# Substitutions in a minibinder against phosphoglycolate phosphatase

The target is phosphoglycolate phosphatase from Gammaproteobacteria.

Target sequence: MDIRAVLFDLDGTLVDTLPDIAWCLNHVLSLHGLRTLQPDEVRGMIGGGVAAMLERAAVGLDAEQRQRLHDDYSSCYHDNLVRRSRVFPGCIGLIERIADKGLPMAVVTNKAHTLAERVVQGLLPAQQFAAVLGHRPGERLKPAPDIALQAAERLGIDPGHCLFVGDTPVDLLTAKAAGMPAAAVGWGYGEWQALLEQRPQFHCQQPLQLLRALRPEQVRHCASQSATPIGSL

Starting binder: MEMSEEEFEIFKRALRKVLEKVRKKLGFKSLEELKKYVLDLNVYEGKDGKSKVEVFLDPPGYPEEISVIVEVEKDEAEKFALFLASR

Co-folded model of the target and the binder:
């Protein structure tokens, strides 16, 4: 497998955004007289977009109540975007190593596009990303392949040579739909067993492990057969 | 593709030089001790145009896997690439 570009999910993959999301969600739930949630409950709701999160967080609302909650959450999060969020340990180093190899990178996220840009600008080495693509009105969310295919087009790399890196089943389904190899990461918000059931080409418990997937095709060619252990040399 | 015996000996000498630099950087007393913790290698050309070998390790005293980058000569990098392709 010859990887020529890396596409990253944002929330739960590069940036631990749960603290800000949970704070804003609970702030708004409280304003609406609704039960607040523990951080672990909110963790399980991230990745499918704001509408999906709110449907799970606040059951039994009619369409008007749901829209008001959505608007209030979006306003709160807009104003409180990067107060508590942090890059996951090892991810800055990973980005720098990928850049040193000359591989283009992009961010591909269900987070609203302008917010995604602000997170990348505020917390990540933004100059290392050739594209930052978040969700825009009228566009389909992941797991539809559209946004991933747009990223591949922007990078000028065939989808089959783009590694899609994510922490939830949504990301792995996106990669499959886009014809991209996938890497599941174990430090984010998704359930590890659910990720493995999607049969990603790579799975990593630490950011630096991803670098082993990025070896050029010719150096990976025959490694699966009678390989000589490096330690015996 | 297969390495000739001559190519493999050249590769082994280059590997020894790389691992000796890693040994010194990490403070191991011998190559034999270091080799127990080597997981994998990679070779690539950096953005600076220099040939580099990545050595991936899981040594005691570190909470996670680490890697050490060693600059190598271009002809050495070619032998690493040939070795890795032949595995």
């Amino acid at each position: 497998m010859d990887i020529r570009a890396v596409l990253f999910d944002l929330d739960g993959t590069l940036v631990d955004t749960l603290p800000d999301i949970a704070w804003c969600l609970n702030h708004v739930l409280s304003l609406h007289g609704l039960r607040t949630l523990q951080p672990d409950e909110v963790r399980g709701m991230i990745g499918g977009g704001v509408a999906a999160m709110l449907e799970r967080a606040a059951v039994g609302l009619d369409a008007e109540q749901r829209q008001r909650l959505h608007d209030d959450y979006s306003s709160c999060y807009h104003d409180n975007l990067v107060r508590r969020s942090r890059v996951f340990p090892g991810c800055i180093g990973l980005i720098e190593r990928i850049a040193d190899k000359g591989l283009p990178m992009a961010v591909v996220t269900n987070k609203a596009h302008t917010l995604a840009e602000r997170v990348v600008q505020g917390l990540l080495p933004a100059q290392q990303f050739a594209a930052v693509l978040g969700h825009r009105p009228g566009e389909r969310l992941k797991p539809a392949p559209d946004i991933a295919l747009q990223a591949a087009e922007r990078l000028g790399i065939d989808p089959g040579h783009c590694l899609f890196v994510g922490d939830t089943p949504v990301d792995l389904l996106t990669a499959k739909a886009a014809g991209m190899p996938a890497a599941a990461v174990g430090w984010g918000y998704g359930e590890w067993q659910a990720l493995l059931e999607q049969r990603p080409q790579f799975h990593c418990q630490q950011p630096l492990q991803l670098l082993r997937a990025l070896r050029p095709e010719q150096v990976r060619h025959c490694a699966s057969q009678s390989a000589t252990p490096i330690g015996s040399l | 593709m297969e390495m000739s015996e001559e190519e493999f000996e050249i590769f082994k000498r280059a590997l020894r030089k790389v691992l000796e630099k890693v040994r010194k950087k990490l403070g191991f007393k011998s190559l034999e001790e270091l080799k127990k913790y080597v997981l994998d290698l990679n070779v690539y050309e950096g953005k600076d145009g220099k040939s580099k070998v990545e050595v991936f390790l899981d040594p005691p005293g570190y909470p996670e896997e680490i890697s050490v980058i060693v600059e190598v000569e271009k002809d050495e990098a070619e032998k690493f690439a040939l070795f890795l392709a032949s595995r």

All structures and binding outcomes here are computed predictions, not measurements.

## E64->L

Predicted binding improves after E64->L. This binder loop position still rests against target Q206 and now also reaches target P89, whose nonpolar ring probably suits leucine better than a carboxylate. The mutant becomes the working design.

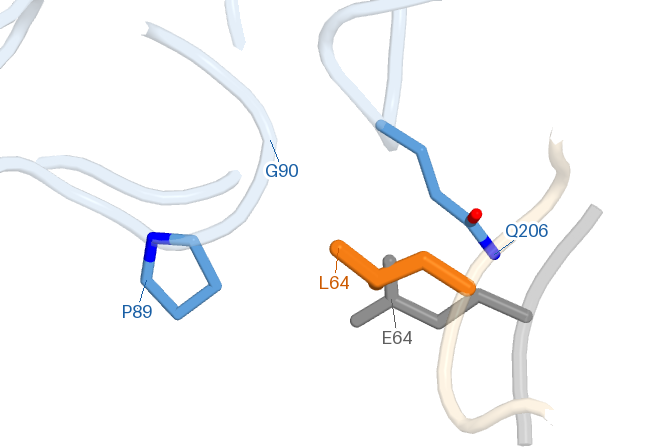
E64->L beside target P89, G90 and Q206, with the old side chain gray, the new one orange and target residues blue. Each close-up shows one of several predicted models, with close polar atoms joined by dashes; the text follows the consensus of the predictions, so the two can differ.

## K47->H/K52->F

K47->H/K52->F strongly disfavors binding in the model, and no reliable complex emerges. In the working design, loop residue K47 hydrogen-bonds backbone to backbone with target D100, while K52 in strand 2 forms a salt bridge to it. Removing positive charge around this aspartate may explain the loss.

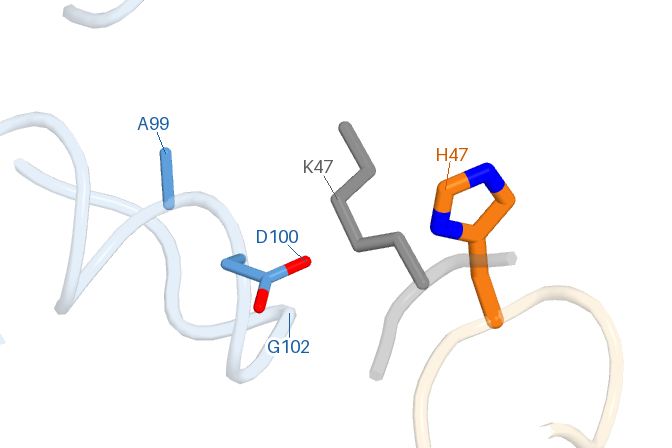
K47->H overlaid on the earlier pose, near target A99, D100 and G102.

## V18->L

V18->L is predicted to lower affinity. Neither side chain at this helix 1 position touches the target consistently, so the contacts offer no explanation.

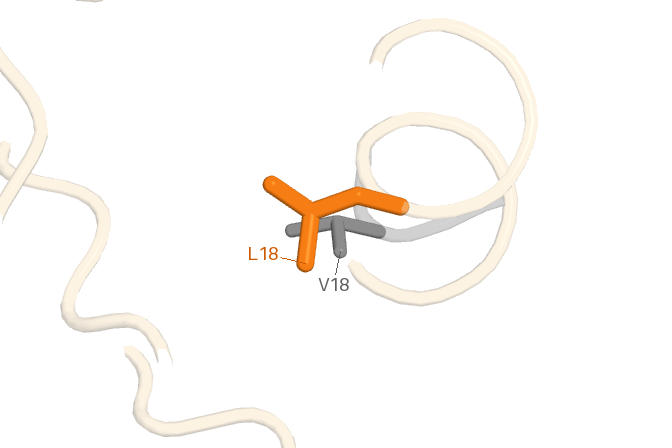
V18->L, with no target residue close enough to draw.

## L15->W/E65->Q

L15->W/E65->Q is expected to weaken binding greatly, leaving the binder's placement uncertain. L15 in helix 1 had packed against target L233, and loop residue E65 had engaged target Q206, Q209 and R212. Glutamine cannot keep the salt bridge to R212, but this mutant does not separate that loss from the added bulk of tryptophan.

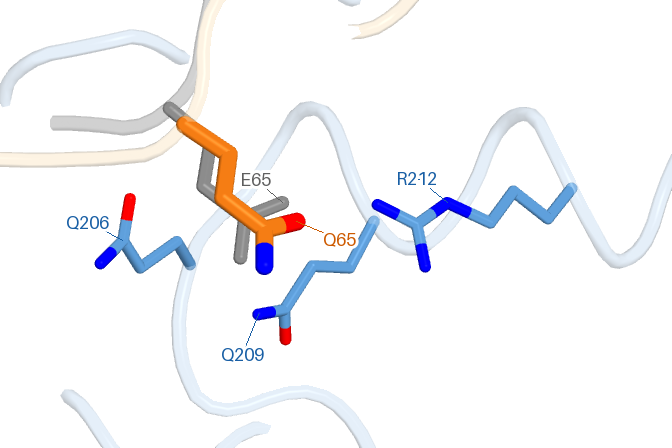
E65->Q overlaid on the earlier pose, near target Q206, Q209 and R212.

## L41->I/F83->M

Against the working design, L41->I/F83->M gives equivalent predicted binding and is not retained. Isoleucine in strand 1 preserves the contact with target I230. Methionine in helix 3 loses the ring's packing against target I230 and L233, suggesting that this contact is dispensable here.

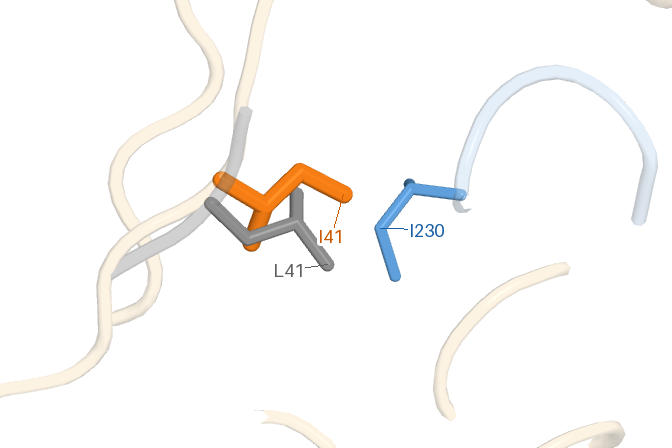
L41->I beside target I230.

## K35->E/I66->K

Modelled binding deteriorates sharply after K35->E/I66->K, with no dependable pose. K35 in helix 2 had hydrogen-bonded to the backbone of L233, the last residue of the target chain, where an acid could be repelled. I66 in strand 3 only grazes target L208, so lysine there might instead disturb the binder's fold.

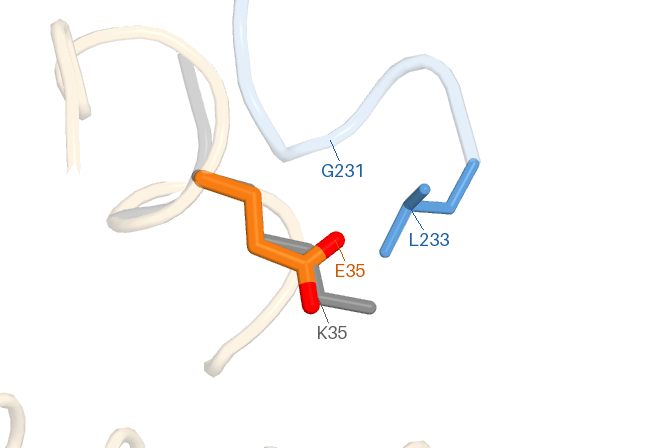
K35->E near target G231 and L233.

## N42->D/E65->M

N42->D/E65->M strongly favors binding in the model. In strand 1, N42 merely lay against target R215, whereas aspartate forms salt bridges with both target K101 and R215. M65 gives up the salt bridge to target R212 but keeps the backbone hydrogen bond to Q206 and packs against L208 and Q209. Better charge pairing and nonpolar contact may both contribute. This mutant is the new working design.

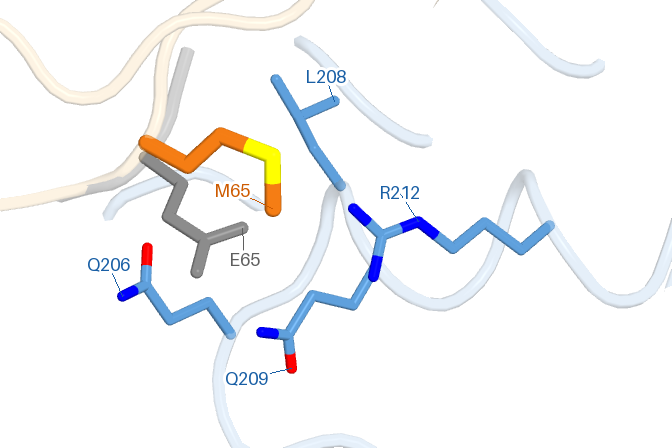
E65->M among target Q206, L208, Q209 and R212.

## V38->A/E54->L

V38->A/E54->L is predicted to reduce affinity. Alanine in the binder loop still touches target I230 and adds a backbone hydrogen bond with G231. Leucine in strand 2 exchanges the salt bridge to target R97 for simple packing, a plausible cost beside a charged partner.

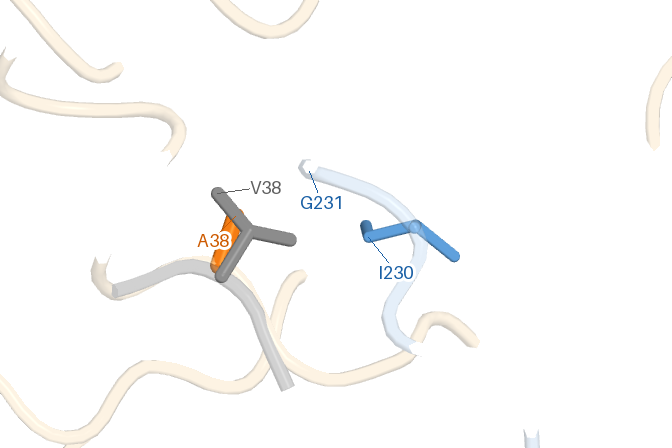
V38->A beside target I230 and G231.

## L15->W/R87->N

L15->W/R87->N is expected to improve binding. Tryptophan extends the contact from target L233 to I230. At the binder's C-terminus, asparagine keeps a hydrogen bond to the target T228 backbone and trades packing against C222 and A227 for hydrogen bonds with H221 and S226. Both substitutions are carried forward, though their shares are unresolved. W15 is evidently tolerated here, so the earlier L15->W/E65->Q loss may reflect the glutamine or the different background.

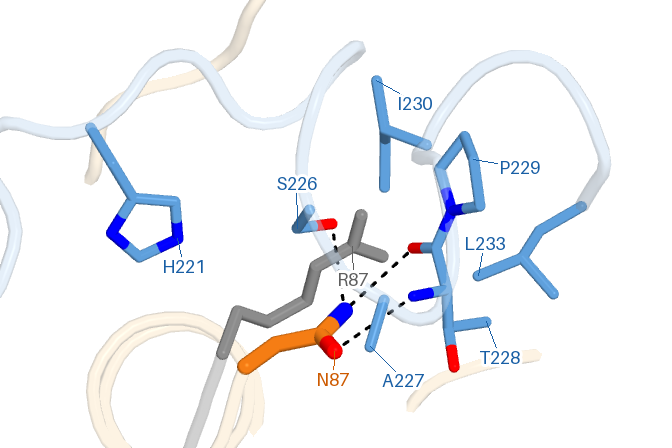
R87->N near target H221, S226, T228 and I230.

## L41->V

Compared with the updated working design, L41->V is equivalent in predicted binding and is not adopted. Valine still meets target I230, as leucine and isoleucine do, suggesting that several branched aliphatic residues serve here.

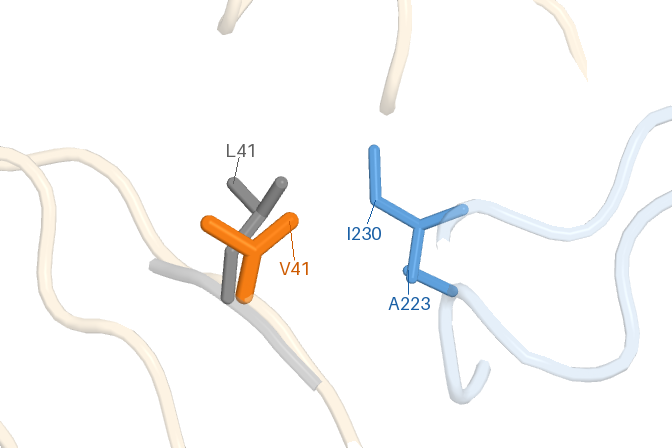
L41->V near target A223 and I230.

## D40->A/L84->F

Predicted binding falls steeply after D40->A/L84->F. D40 in strand 1 had formed salt bridges with target R212 and R215 and a hydrogen bond to the A223 backbone; alanine only brushes target residues 219–222. In helix 3, F84 meets target R220 where leucine met V219. Neighboring contacts also shift, suggesting that the target's tail rearranges once the acidic anchor is gone, although the added ring could contribute.

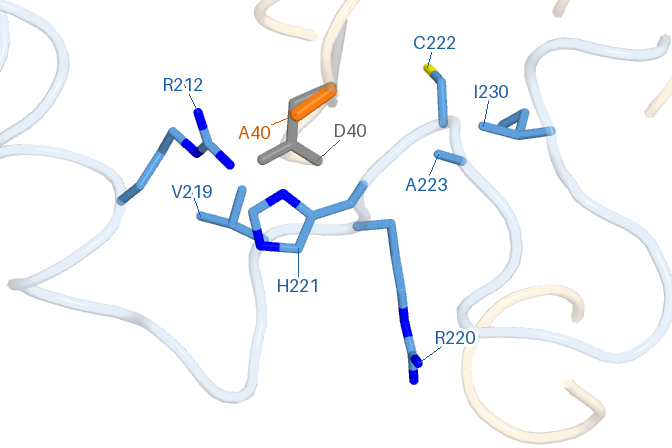
D40->A near target R212, V219, C222 and A223.

## L39->W/L41->F

L39->W/L41->F heavily disfavors modelled binding. W39 loses leucine's backbone hydrogen bond to target S224 and only skims I230. F41 keeps its contact with target I230 and gains a backbone hydrogen bond to R215. Together, the large rings on strand 1 may crowd the target's tail.

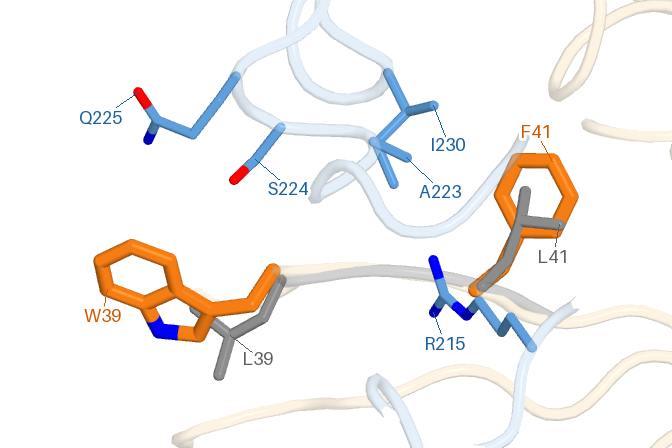
L39->W/L41->F near target R215, S224 and I230.

## D40->F/K47->Q

D40->F/K47->Q is predicted to lower affinity greatly. Phenylalanine lies against target R212 but loses the aspartate's salt bridges and hydrogen bond. Q47 retains backbone bonding to target D100, though without a positive charge. Both mutants lacking D40 fare very poorly, which implicates that acid without isolating it.

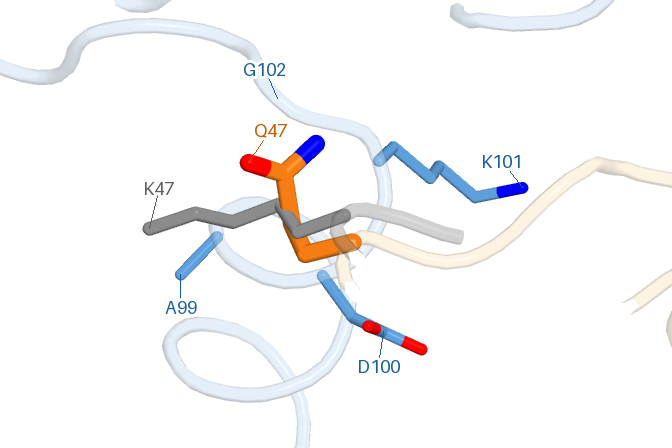
D40->F/K47->Q, showing Q47 near target A99, D100, K101 and G102.

## F11->Y/K47->H

F11->Y/K47->H is expected to weaken binding. In helix 1, tyrosine loses the packing that F11 made against target I230 and L233, perhaps because its hydroxyl suits that nonpolar patch poorly. Binder F8 and F83 also lose touch with target L233. H47 keeps the backbone bond to target D100 but shifts its packing from A99 and D100 to G102. Histidine thus permits a defined complex here, pointing to K52->F as a contributor to the more severe K47->H/K52->F loss.

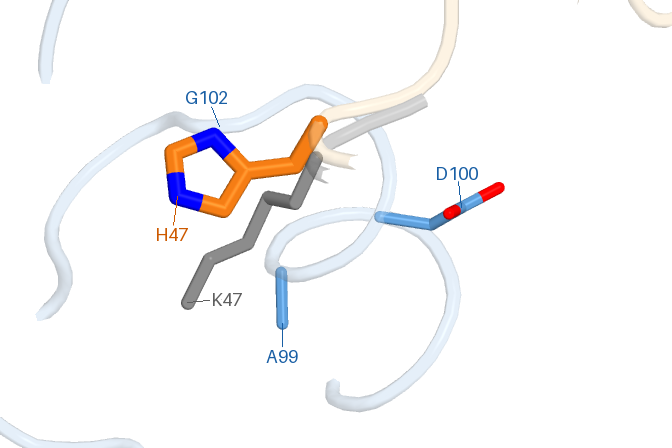
K47->H near target A99, D100 and G102.

## Y44->E/S67->E

Relative to the working design, Y44->E/S67->E is far worse in predicted binding and yields no trustworthy pose. Y44 in strand 1 had hydrogen-bonded to target D100 and packed against D100 and K101, so glutamate would replace that ring with a like charge beside the aspartate. S67 in strand 3 had hydrogen-bonded to target R97, where glutamate may be too long.

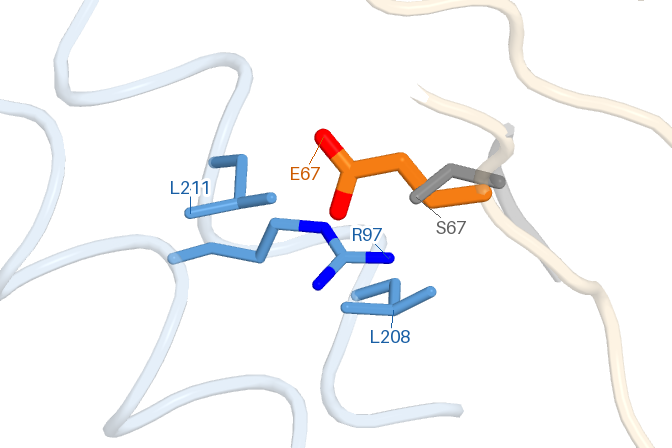
S67->E overlaid on the earlier pose, near target R97, L208 and L211.

## S67->D

Predicted binding remains comparable after S67->D, which is not kept. Aspartate replaces serine's hydrogen bonds to target R97 with a salt bridge and touches target L208. Binder E54 gains a salt bridge to target K101 while binder D42 loses its bridge to target R215, so the changes may cancel. Negative charge is tolerated here, which points to Y44->E or glutamate's extra length in the preceding mutant.

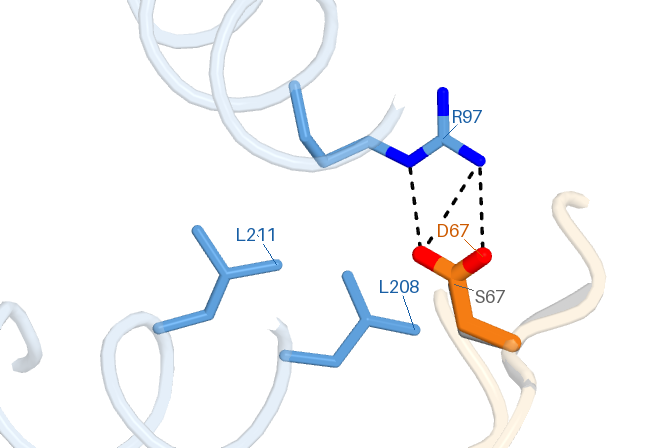
S67->D near target R97, L208 and L211.

## Final design and target preferences

The best design carries L15->W/N42->D/E64->L/E65->M/R87->N. It has a confidently modelled interface and far better predicted binding than the starting binder.

Final binder: MEMSEEEFEIFKRAWRKVLEKVRKKLGFKSLEELKKYVLDLDVYEGKDGKSKVEVFLDPPGYPLMISVIVEVEKDEAEKFALFLASN

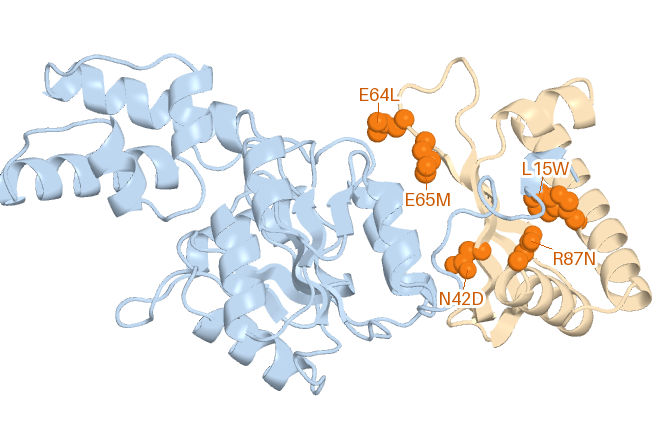
The final complex, with the target pale blue, the binder pale orange and side chains that differ from the start as orange spheres.

The predictions favor acids at binder positions 40 and 42, facing target R212, R215 and K101, and at 54, facing target R97. Target D100 appears to prefer Y44 and the lysines at 47 and 52, while position 67 accepts serine or aspartate. Nonpolar L64 and M65 suit the surface around target P89, Q206 and L208. Target I230 and L233 are covered by binder F8, F11 and W15, with K35 bonding to the L233 backbone and a branched aliphatic residue at 41 meeting I230. Polar N87 fits the target loop from H221 to T228.

The predictions argue against removing the charges at 40, 47, 52 or 54, placing acids at 35 or 44, putting large rings at 39 and 41 together, or adding a hydroxyl at 11. These cautions come from paired substitutions, so the role of each position is inferred. V18->L is unfavorable on its own, despite lying away from the interface.